Client: The target is a STAS domain-containing protein from a Solirubrobacterales bacterium, and the binder is a nanobody of 117 residues. Both are numbered sequentially along the chain shown, so the nanobody numbers follow no antibody scheme.

Target sequence: MSLADVQITLVPNAVIARVTGEVDMSNAEDVGATVIKATPTEAQGVVLDLSGVEYLDSAGIYVIYGMRSSLQARGQTLILVIPPASPVHDSLRLAGAERPGEVAEAVDEAVAIFDSAPPPGA

Starting nanobody: EVQLVESGGGLVQTGGSLRLSCTASGSILSFVLMGWYRQVPGTQYELVAGIFIDGGTFYEDSVKGRFTISRDNAKNTLYLQMNSLKPEDTGMYYCAGLDLDTWDMSWGQGTQVTVSS

Modelled complex:
């Protein structure tokens, strides 16, 4: 039983994946797999919305790195949504890790990045 | 379709050491995550240690400080060094890899580790 939920929303150029709750070694792989398997190959990328995440340990951070690697292999981009007051910032600091992707403060900001980008390929 | 084959299990006394190996039929960089799982018969699989494609490692709490996961990308081999073994470490140990593209899991056949008191 996961302590986290993932809600997937498809928009024209991207997938919005909203994660809520606590992400740790017990559920991080399942969170990542849910997002990756839900992302169409024609999407420009994923907006990973972490605004509802209350806890994220080093295993969760490394799964996010893995998601970035998998998306990059498809030519897709990962954007993280981390509001300024989010405890996720503390988790990144405590883990001593680089941020595992481009960061926006709100979902609308992240989606706008994909709306302004040219389509992949061509 | 990358196949995984474990070796290095056996019988060992409490306090002893074993080194498990997992050799892949192709590049281990085809996995976003590789790891070692263990199972005592009749129980669920337990993830013991993992290594991500970027090199990050993590460990289940009961093995931290005693077990070390590592890999040799040129030999397509994953390792688990197990020190200070305890009877509760007894079980079947499986190498597993999570495919970079599909996030489907590939499993080896397992290697038995038995720690006598």
């Amino acid at each position: 039983m996961s302590l986290a939920d993932v809600q997937i929303t498809l928009v024209p150029n991207a997938v919005i994946a909203r994660v809520t709750g606590e992400v740790d070694m017990s559920n991080a792989e399942d969170v990542g797999a849910t997002v990756i398997k839900a992302t169409p190959t024609e999407a420009q990328g994923v907006v990973l919305d972490l605004s509802g995440v209350e806890y994220l340990d080093s295993a969760g951070i490394y799964v996010i790195y893995g998601m970035r690697s998998s998306l990059q292999a498809r030519g897709q981009t990962l954007i993280l949504v981390i509001p300024p007051a989010s405890p996720v910032h503390d988790s990144l600091r405590l883990a001593g890790a680089e941020r595992p992707g481009e960061v926006a403060e709100a979902v609308d900001e992240a989606v706008a990045i994909f709306d302004s980008a040219p389509p992949p390929g061509a | 379709e990358v196949q995984l084959v474990e070796s290095g299990g056996g019988l060992v006394q409490t306090g002893g050491s074993l080194r498990l190996s997992c050799t892949a039929s192709g590049s281990i960089l085809s996995f976003v995550l590789m790891g070692w799982y263990r199972q005592v018969p009749g129980t669920q699989y337990e993830l013991v240690a993992g290594i991500f494609i970027d090199g990050g490692t993590f460990y289940e709490d009961s093995v931290k400080g005693r077990f070390t996961i590592s890999r040799d990308n040129a030999k397509n081999t994953l390792y688990l060094q197990m020190n200070s073994l305890k009877p509760e470490d007894t079980g079947m140990y499986y190498c597993a890899g999570l495919d970079l593209d599909t996030w489907d899991m590939s499993w080896g056949q397992g290697t038995q580790v038995t720690v006598s008191s």

How does the starting design sit?

Consultant: It lies across target helices, with Met25 in a nearby loop. In CDR3, the binder's Trp103 nestles among target Gly32, Ala33, Ile36, Val63, Gly66, Met67 and Ser70, and also hydrogen-bonds to Ser70. Binder Leu100 rests on target Ser69, Ser70 and Ala73, and binder Asp104 forms a salt bridge with target Lys37. Binder Val32 in CDR1 touches target Gly66. In CDR2, binder Phe52 meets target Tyr62 and Val63, while Phe58 meets target Met25. Binder Tyr37, in the framework, hydrogen-bonds to target Glu29. These structures and all the outcomes below are computed, not measured, so experiments could show something different.

Client: The first round makes two CDR2 mutations, p.Gly56Glu and p.Phe58Tyr. What happens?

Consultant: The pair is predicted to weaken binding by a large margin, so the starting design stays as the reference. There, Gly56 only grazes target Tyr62, and Phe58 covers Met25. With both changes the model can't settle on a placement, so there are no new contacts to read. One possible reason is that a charge and an extra hydroxyl suit this greasy patch poorly, but the round can't separate the two.

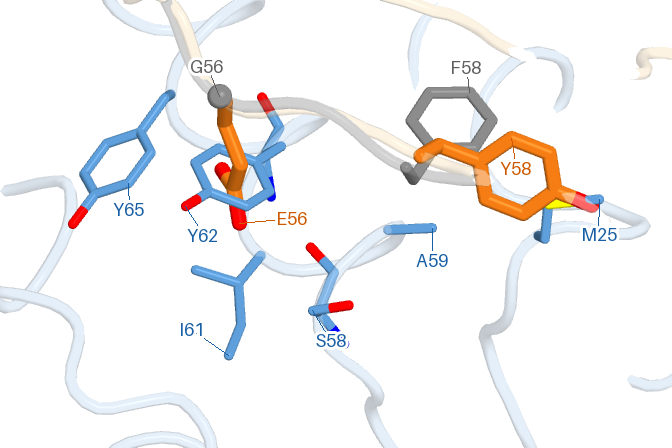
Close-up of p.Phe58Tyr and p.Gly56Glu laid onto the earlier design's pose, with old side chains gray, new ones orange, and target residues including Met25 and Tyr62 blue. Only one of the repeated predictions is pictured each time, with dashes for its possible hydrogen bonds; the text goes by what most predictions agree on, which may be fewer bonds.

Client: Next come p.Ile51Thr and p.Phe52Leu, also in CDR2.

Consultant: Predicted affinity rises, and this pair becomes the reference. Ile51 had no steady target contact, whereas Thr51 makes a backbone hydrogen bond to target Tyr62. Phe52 leaned on target Tyr62 and Val63; Leu52 leans on Tyr62 and Tyr65. The backbone of binder Met34 also gains a hydrogen bond to Tyr62. A smaller greasy side chain at 52 seems compatible with the tyrosines, though the credit belongs to the pair.

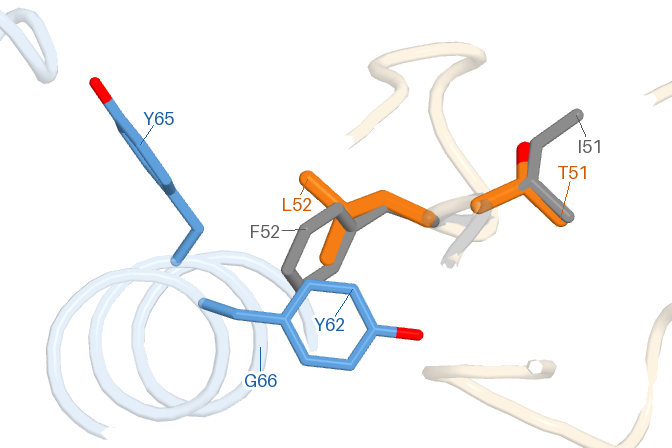
Close-up of p.Phe52Leu and p.Ile51Thr, the old binder laid onto the new pose, with target Tyr62, Tyr65 and Gly66.

Client: On that reference, p.Val32Thr in CDR1 is combined with p.Gly50Tyr in CDR2.

Consultant: The predicted effect is strongly negative, and the reference stands. Val32 sits against target Gly66, and Gly50 makes only slight contact with Tyr62. The model has no reliable pose for the double variant. Tyrosine is far bulkier than glycine and threonine more polar than valine, so either may be at fault.

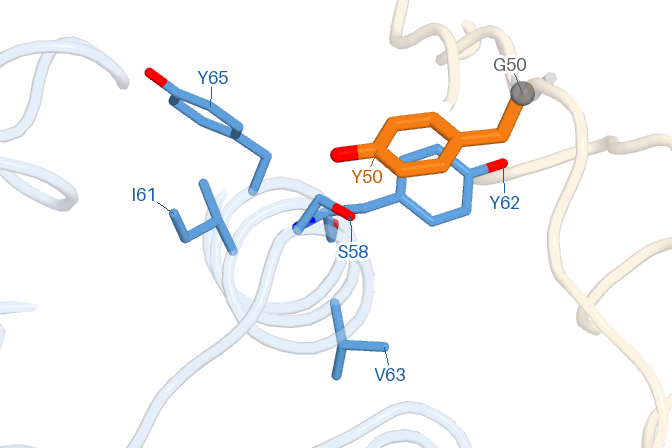
Close-up of p.Gly50Tyr laid onto the earlier design's pose, with target Tyr62 and its neighbors.

Client: What about p.Leu33Val, alone, in CDR1?

Consultant: It is much less likely to bind, by the model, so Leu33 is kept. That leucine covers target Tyr62 and Gly66, and with valine the predicted complex loses its definition. Valine is just as greasy but smaller, which hints that this spot needs leucine's reach.

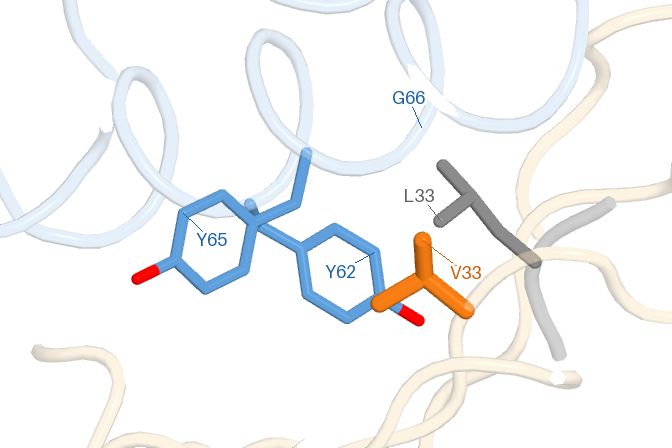
Close-up of p.Leu33Val, with target Tyr62, Tyr65 and Gly66.

Client: The next round pairs p.Leu52Phe, which restores the original residue, with p.Trp103Phe in CDR3.

Consultant: Predicted affinity falls sharply; the reference is unchanged. Leu52 was lying on target Tyr62 and Tyr65, and Trp103 was touching seven target residues while hydrogen-bonding to Ser70. No trustworthy pose remains. Phenylalanine is smaller than tryptophan and its side chain can't hydrogen-bond to Ser70, which may matter, but the change at 52 could contribute too.

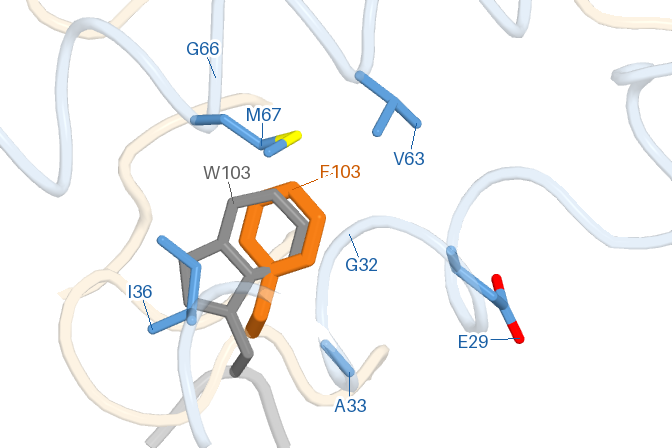
Close-up of p.Trp103Phe, with target residues including Ala33, Ile36, Val63 and Met67.

Client: And p.Phe58Ser by itself?

Consultant: This single mutation is predicted to weaken binding greatly, and Phe58 stays. In the current reference its ring covers target Ser58 and Tyr62. Serine leaves the model without a confident arrangement, plausibly because it is small and polar where a large greasy ring had been.

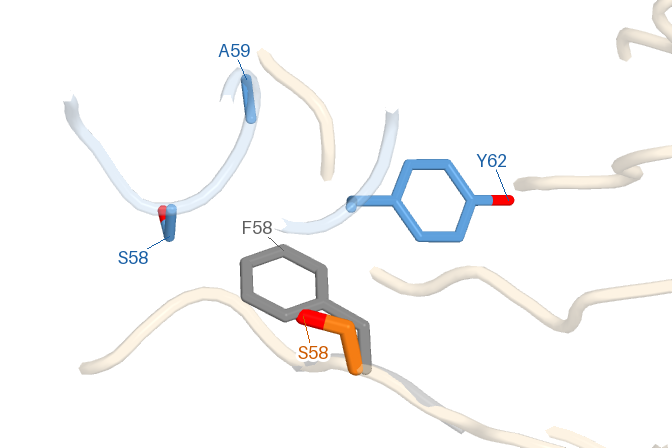
Close-up of p.Phe58Ser laid onto the earlier design's pose, with target Ser58, Ala59 and Tyr62.

Client: Suppose position 58 stays greasy: p.Phe58Leu, together with p.Trp103Phe.

Consultant: The predicted effect is again heavily negative, and neither mutation is carried forward. Phe58 gives up its ring over target Ser58 and Tyr62, while Trp103 gives up its larger ring system and its hydrogen bond to Ser70. The pose becomes uncertain. Lost aromatic surface is a reasonable suspect, but the round doesn't say at which position.

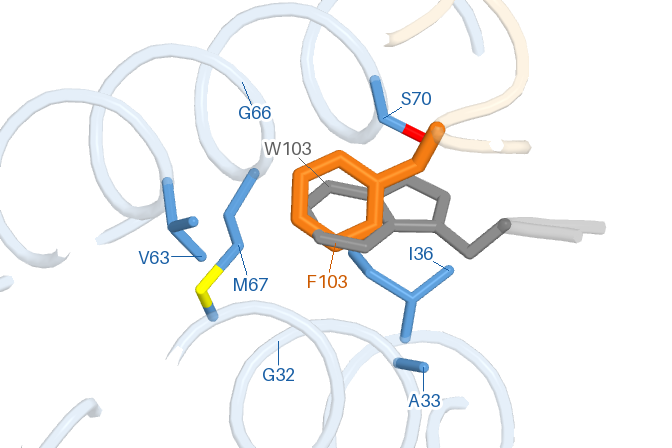
Close-up of p.Trp103Phe, with target residues including Ile36, Val63, Met67 and Ser70.

Client: Now p.Leu100Asp in CDR3, on its own.

Consultant: By the model, this is far less likely to bind, so Leu100 remains. Its backbone hydrogen-bonds to target Ser70, and its side chain rests on Ser70 and Ala73. With aspartate the model finds no dependable pose. A negative charge probably fits badly where a greasy side chain met Ala73.

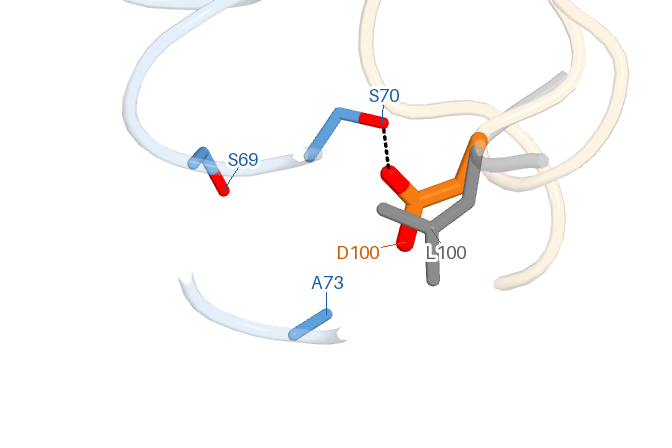
Close-up of p.Leu100Asp, with target Ser69, Ser70 and Ala73.

Client: Positions 32 and 50 come up again, this time as p.Val32Asn and p.Gly50Asp.

Consultant: Predicted affinity drops by a wide margin, and the reference holds. Val32 loses its greasy contact with target Gly66, and Gly50, which just brushed Tyr62, gains a charged side chain. The placement is no longer credible to the model. Added polarity may be unwelcome here, but the two positions have only changed together.

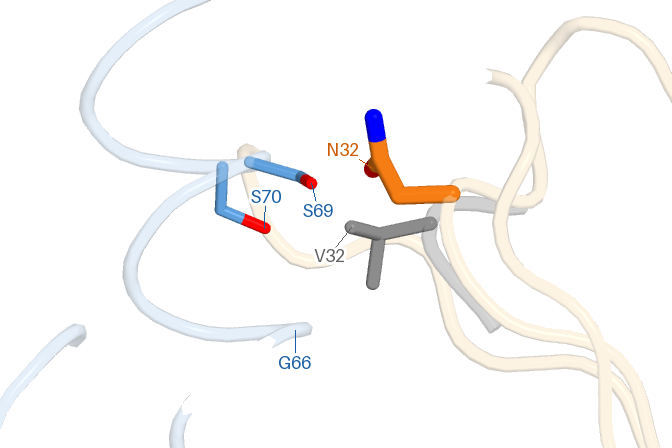
Close-up of p.Val32Asn laid onto the earlier design's pose, with target Gly66, Ser69 and Ser70.

Client: Next is p.Thr51Phe with p.Leu100Asn.

Consultant: The pair is predicted to weaken binding severely and is dropped. Thr51 was offering a backbone hydrogen bond to target Tyr62; Leu100 was offering one to Ser70, plus side-chain contact with Ser70 and Ala73. Neither survives in a confident pose. Asparagine is polar, so it may suit Ala73 less well than leucine, though the bulky phenylalanine could equally be responsible.

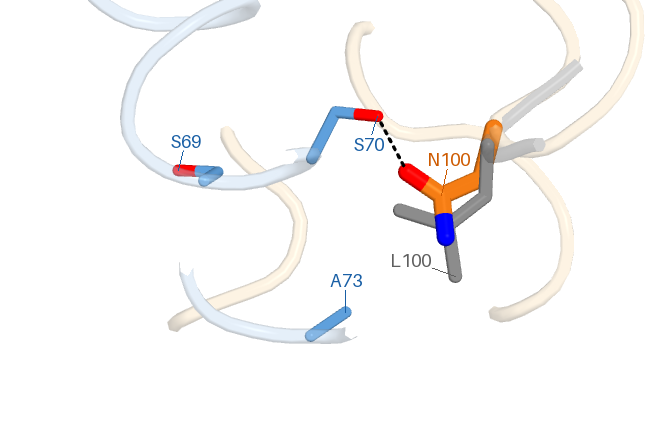
Close-up of p.Leu100Asn, with target Ser69, Ser70 and Ala73.

Client: Then p.Thr57Trp in CDR2 with p.Asp101Leu in CDR3.

Consultant: This combination is more likely to bind, by the model, and becomes the new reference. Thr57 had no steady target contact, and Trp57 only skims Tyr62. Asp101 had slight contact with target Ile36; Leu101 makes a backbone hydrogen bond to Arg74. Elsewhere, binder Asp54 gains a hydrogen bond to target Ser69, while Leu100 loses its side-chain contact with Ser70. The new hydrogen bonds may help, but the gain can't be assigned to either mutation.

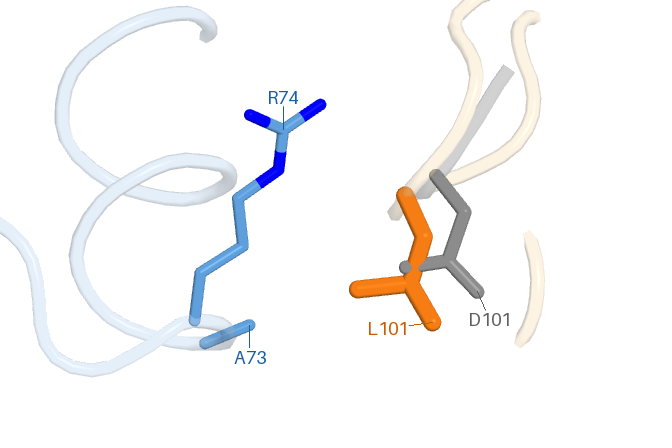
Close-up of p.Asp101Leu, with target Ala73 and Arg74.

Client: With that in place, p.Leu33Arg and p.Thr51Ile are made together.

Consultant: The predicted effect is strongly negative, so both are rejected. Leu33 was in contact with target Tyr62, to which Thr51 also made its backbone hydrogen bond. The double variant has no clear pose. Swapping a greasy side chain for a charged one at 33 is a likely problem, but the return to isoleucine at 51 may add to it.

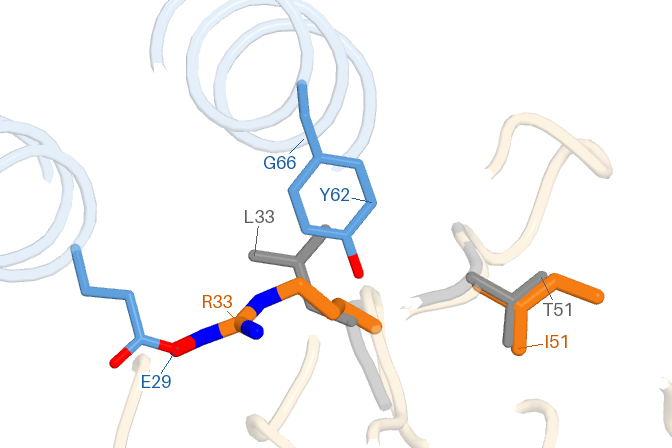
Close-up of p.Leu33Arg and p.Thr51Ile, with target Glu29, Tyr62 and Gly66.

Client: How does p.Leu33Pro do alone?

Consultant: Badly: predicted affinity falls a long way, and leucine is retained. Its contact with target Tyr62 can't be traced in the variant, because the model is unsure where the binder goes. Proline is smaller and more rigid than leucine, so it may neither fill the spot nor suit the loop.

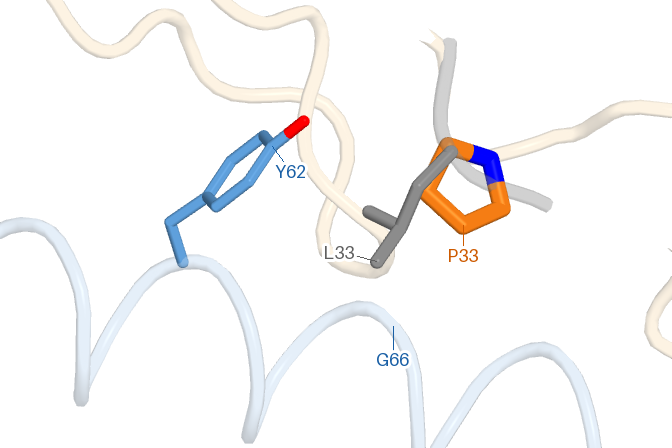
Close-up of p.Leu33Pro laid onto the earlier design's pose, with target Tyr62 and Gly66.

Client: And a larger residue, p.Leu33Trp, alongside p.Thr102Tyr in CDR3?

Consultant: That is also predicted to weaken binding by a large margin, leaving the reference as it was. Leu33 touched target Tyr62, and Thr102 made marginal contact with Lys37. Both replacements are much bulkier, which may be too much for the space available, and the model offers no firm pose to show which one matters.

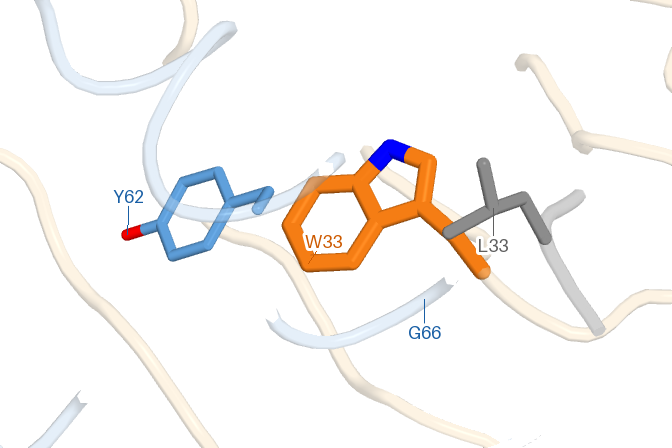
Close-up of p.Leu33Trp, with target Tyr62 and Gly66.

Client: Position 52 gets a single mutation, p.Leu52Val.

Consultant: It is predicted to strengthen binding, and it joins the reference. Val52 touches the same target residues as Leu52 did, Tyr62 and Tyr65, and binder Tyr37 now also lies against target Glu29. Because the mutation stands alone, the gain is its own. A compact greasy side chain appears to be enough here, although the contacts only partly explain the improvement.

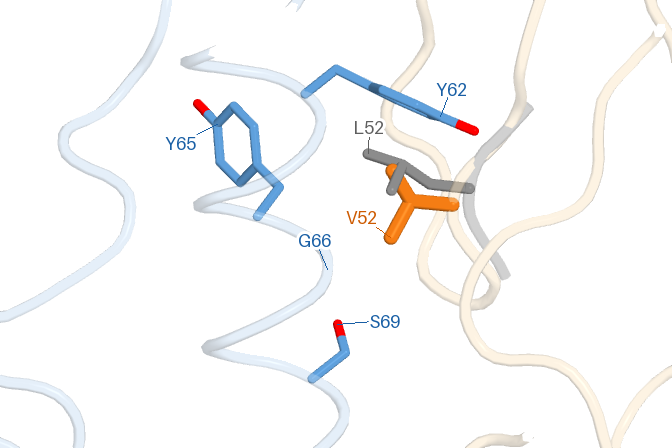
Close-up of p.Leu52Val, with target Tyr62, Tyr65, Gly66 and Ser69.

Client: Next, p.Phe58Leu is combined with p.Leu100Lys.

Consultant: Much less likely to bind, by the model, so neither is kept. Phe58 was covering target Ser58, Ala59 and Tyr62. Leu100 was touching Ala73, with its backbone hydrogen-bonded to Ser70. The modelled complex becomes unreliable. Losing a ring at 58 and adding a charge at 100 are both plausible causes.

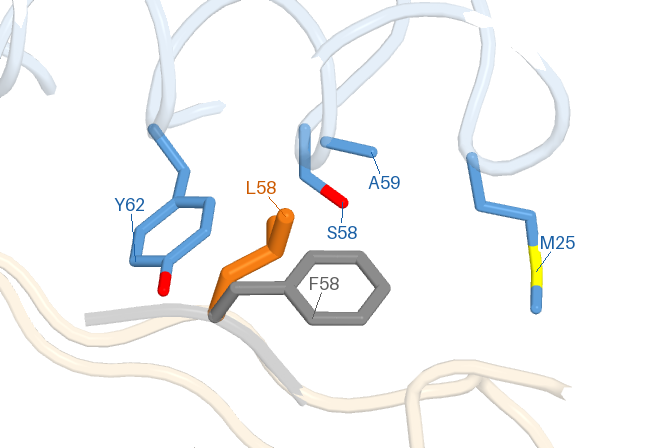
Close-up of p.Phe58Leu laid onto the earlier design's pose, with target Met25, Ser58, Ala59 and Tyr62.

Client: And p.Thr51Tyr with p.Leu101Ile?

Consultant: The predicted effect is negative, and large, so the reference again stays. This time there is a pose to compare. Tyr51 loses the faint contact Thr51 had with target Tyr62, and Ile101 keeps the same light touches on Ile36, Ala73 and Arg74. Binder Val32 no longer rests on target Ser69. Such small differences don't account for so large a drop.

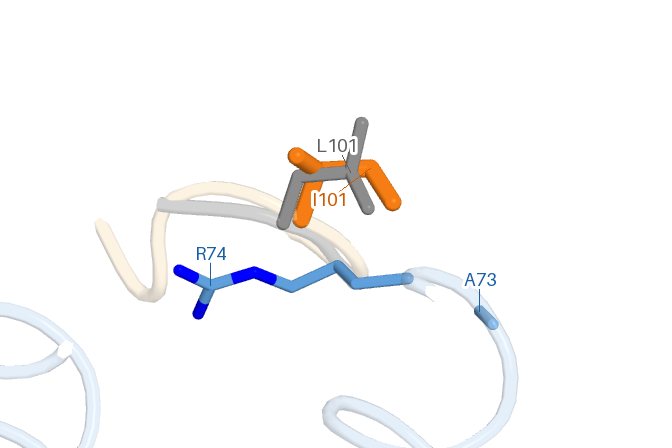
Close-up of p.Leu101Ile, with target Ala73 and Arg74.

Client: So which design is best overall?

Consultant: The reference carrying p.Ile51Thr, p.Phe52Val, p.Thr57Trp and p.Asp101Leu relative to the start. It is predicted to bind far more strongly than the starting design, with a confident modelled interface.

Final nanobody: EVQLVESGGGLVQTGGSLRLSCTASGSILSFVLMGWYRQVPGTQYELVAGTVIDGGWFYEDSVKGRFTISRDNAKNTLYLQMNSLKPEDTGMYYCAGLDLLTWDMSWGQGTQVTVSS

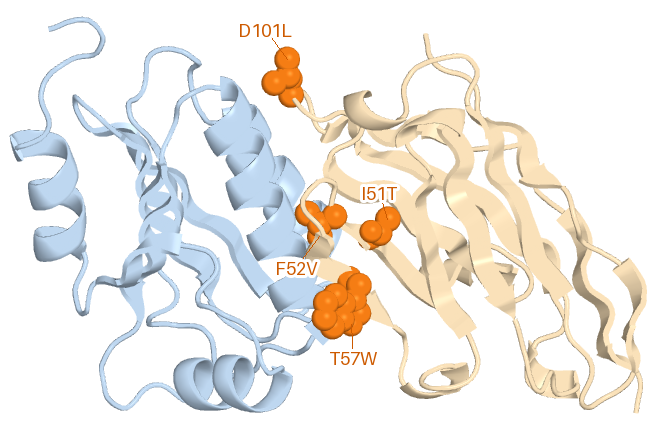
The whole final complex, target pale blue and binder pale orange, with the side chains that differ from the start as orange spheres.

Client: What does this target want from a binder?

Consultant: The predictions favor a greasy, well-fitted surface over the helices around target Tyr62, Gly66 and Ser70. The clearest demands are leucine at 33, where valine and proline each fail alone; a phenylalanine ring at 58, where serine fails alone; and leucine at 100, where aspartate fails alone. Tryptophan at 103 looks important for its broad contact and its hydrogen bond to Ser70, but phenylalanine was tried there only alongside other mutations. Position 52 favors small and greasy, with valine ahead of leucine.

Other preferences are less certain. Threonine at 51, tryptophan at 57 and leucine at 101 arrived in successful pairs, while valine at 32 and glycine at 50 and 56 were replaced only in failing ones. Binder Asp104, paired with target Lys37, and Tyr37, bonded to Glu29, were never varied; keeping them is sensible but untested. What the predictions disfavor most is putting charge or polarity into the greasy contacts, or trimming side chains that already fit.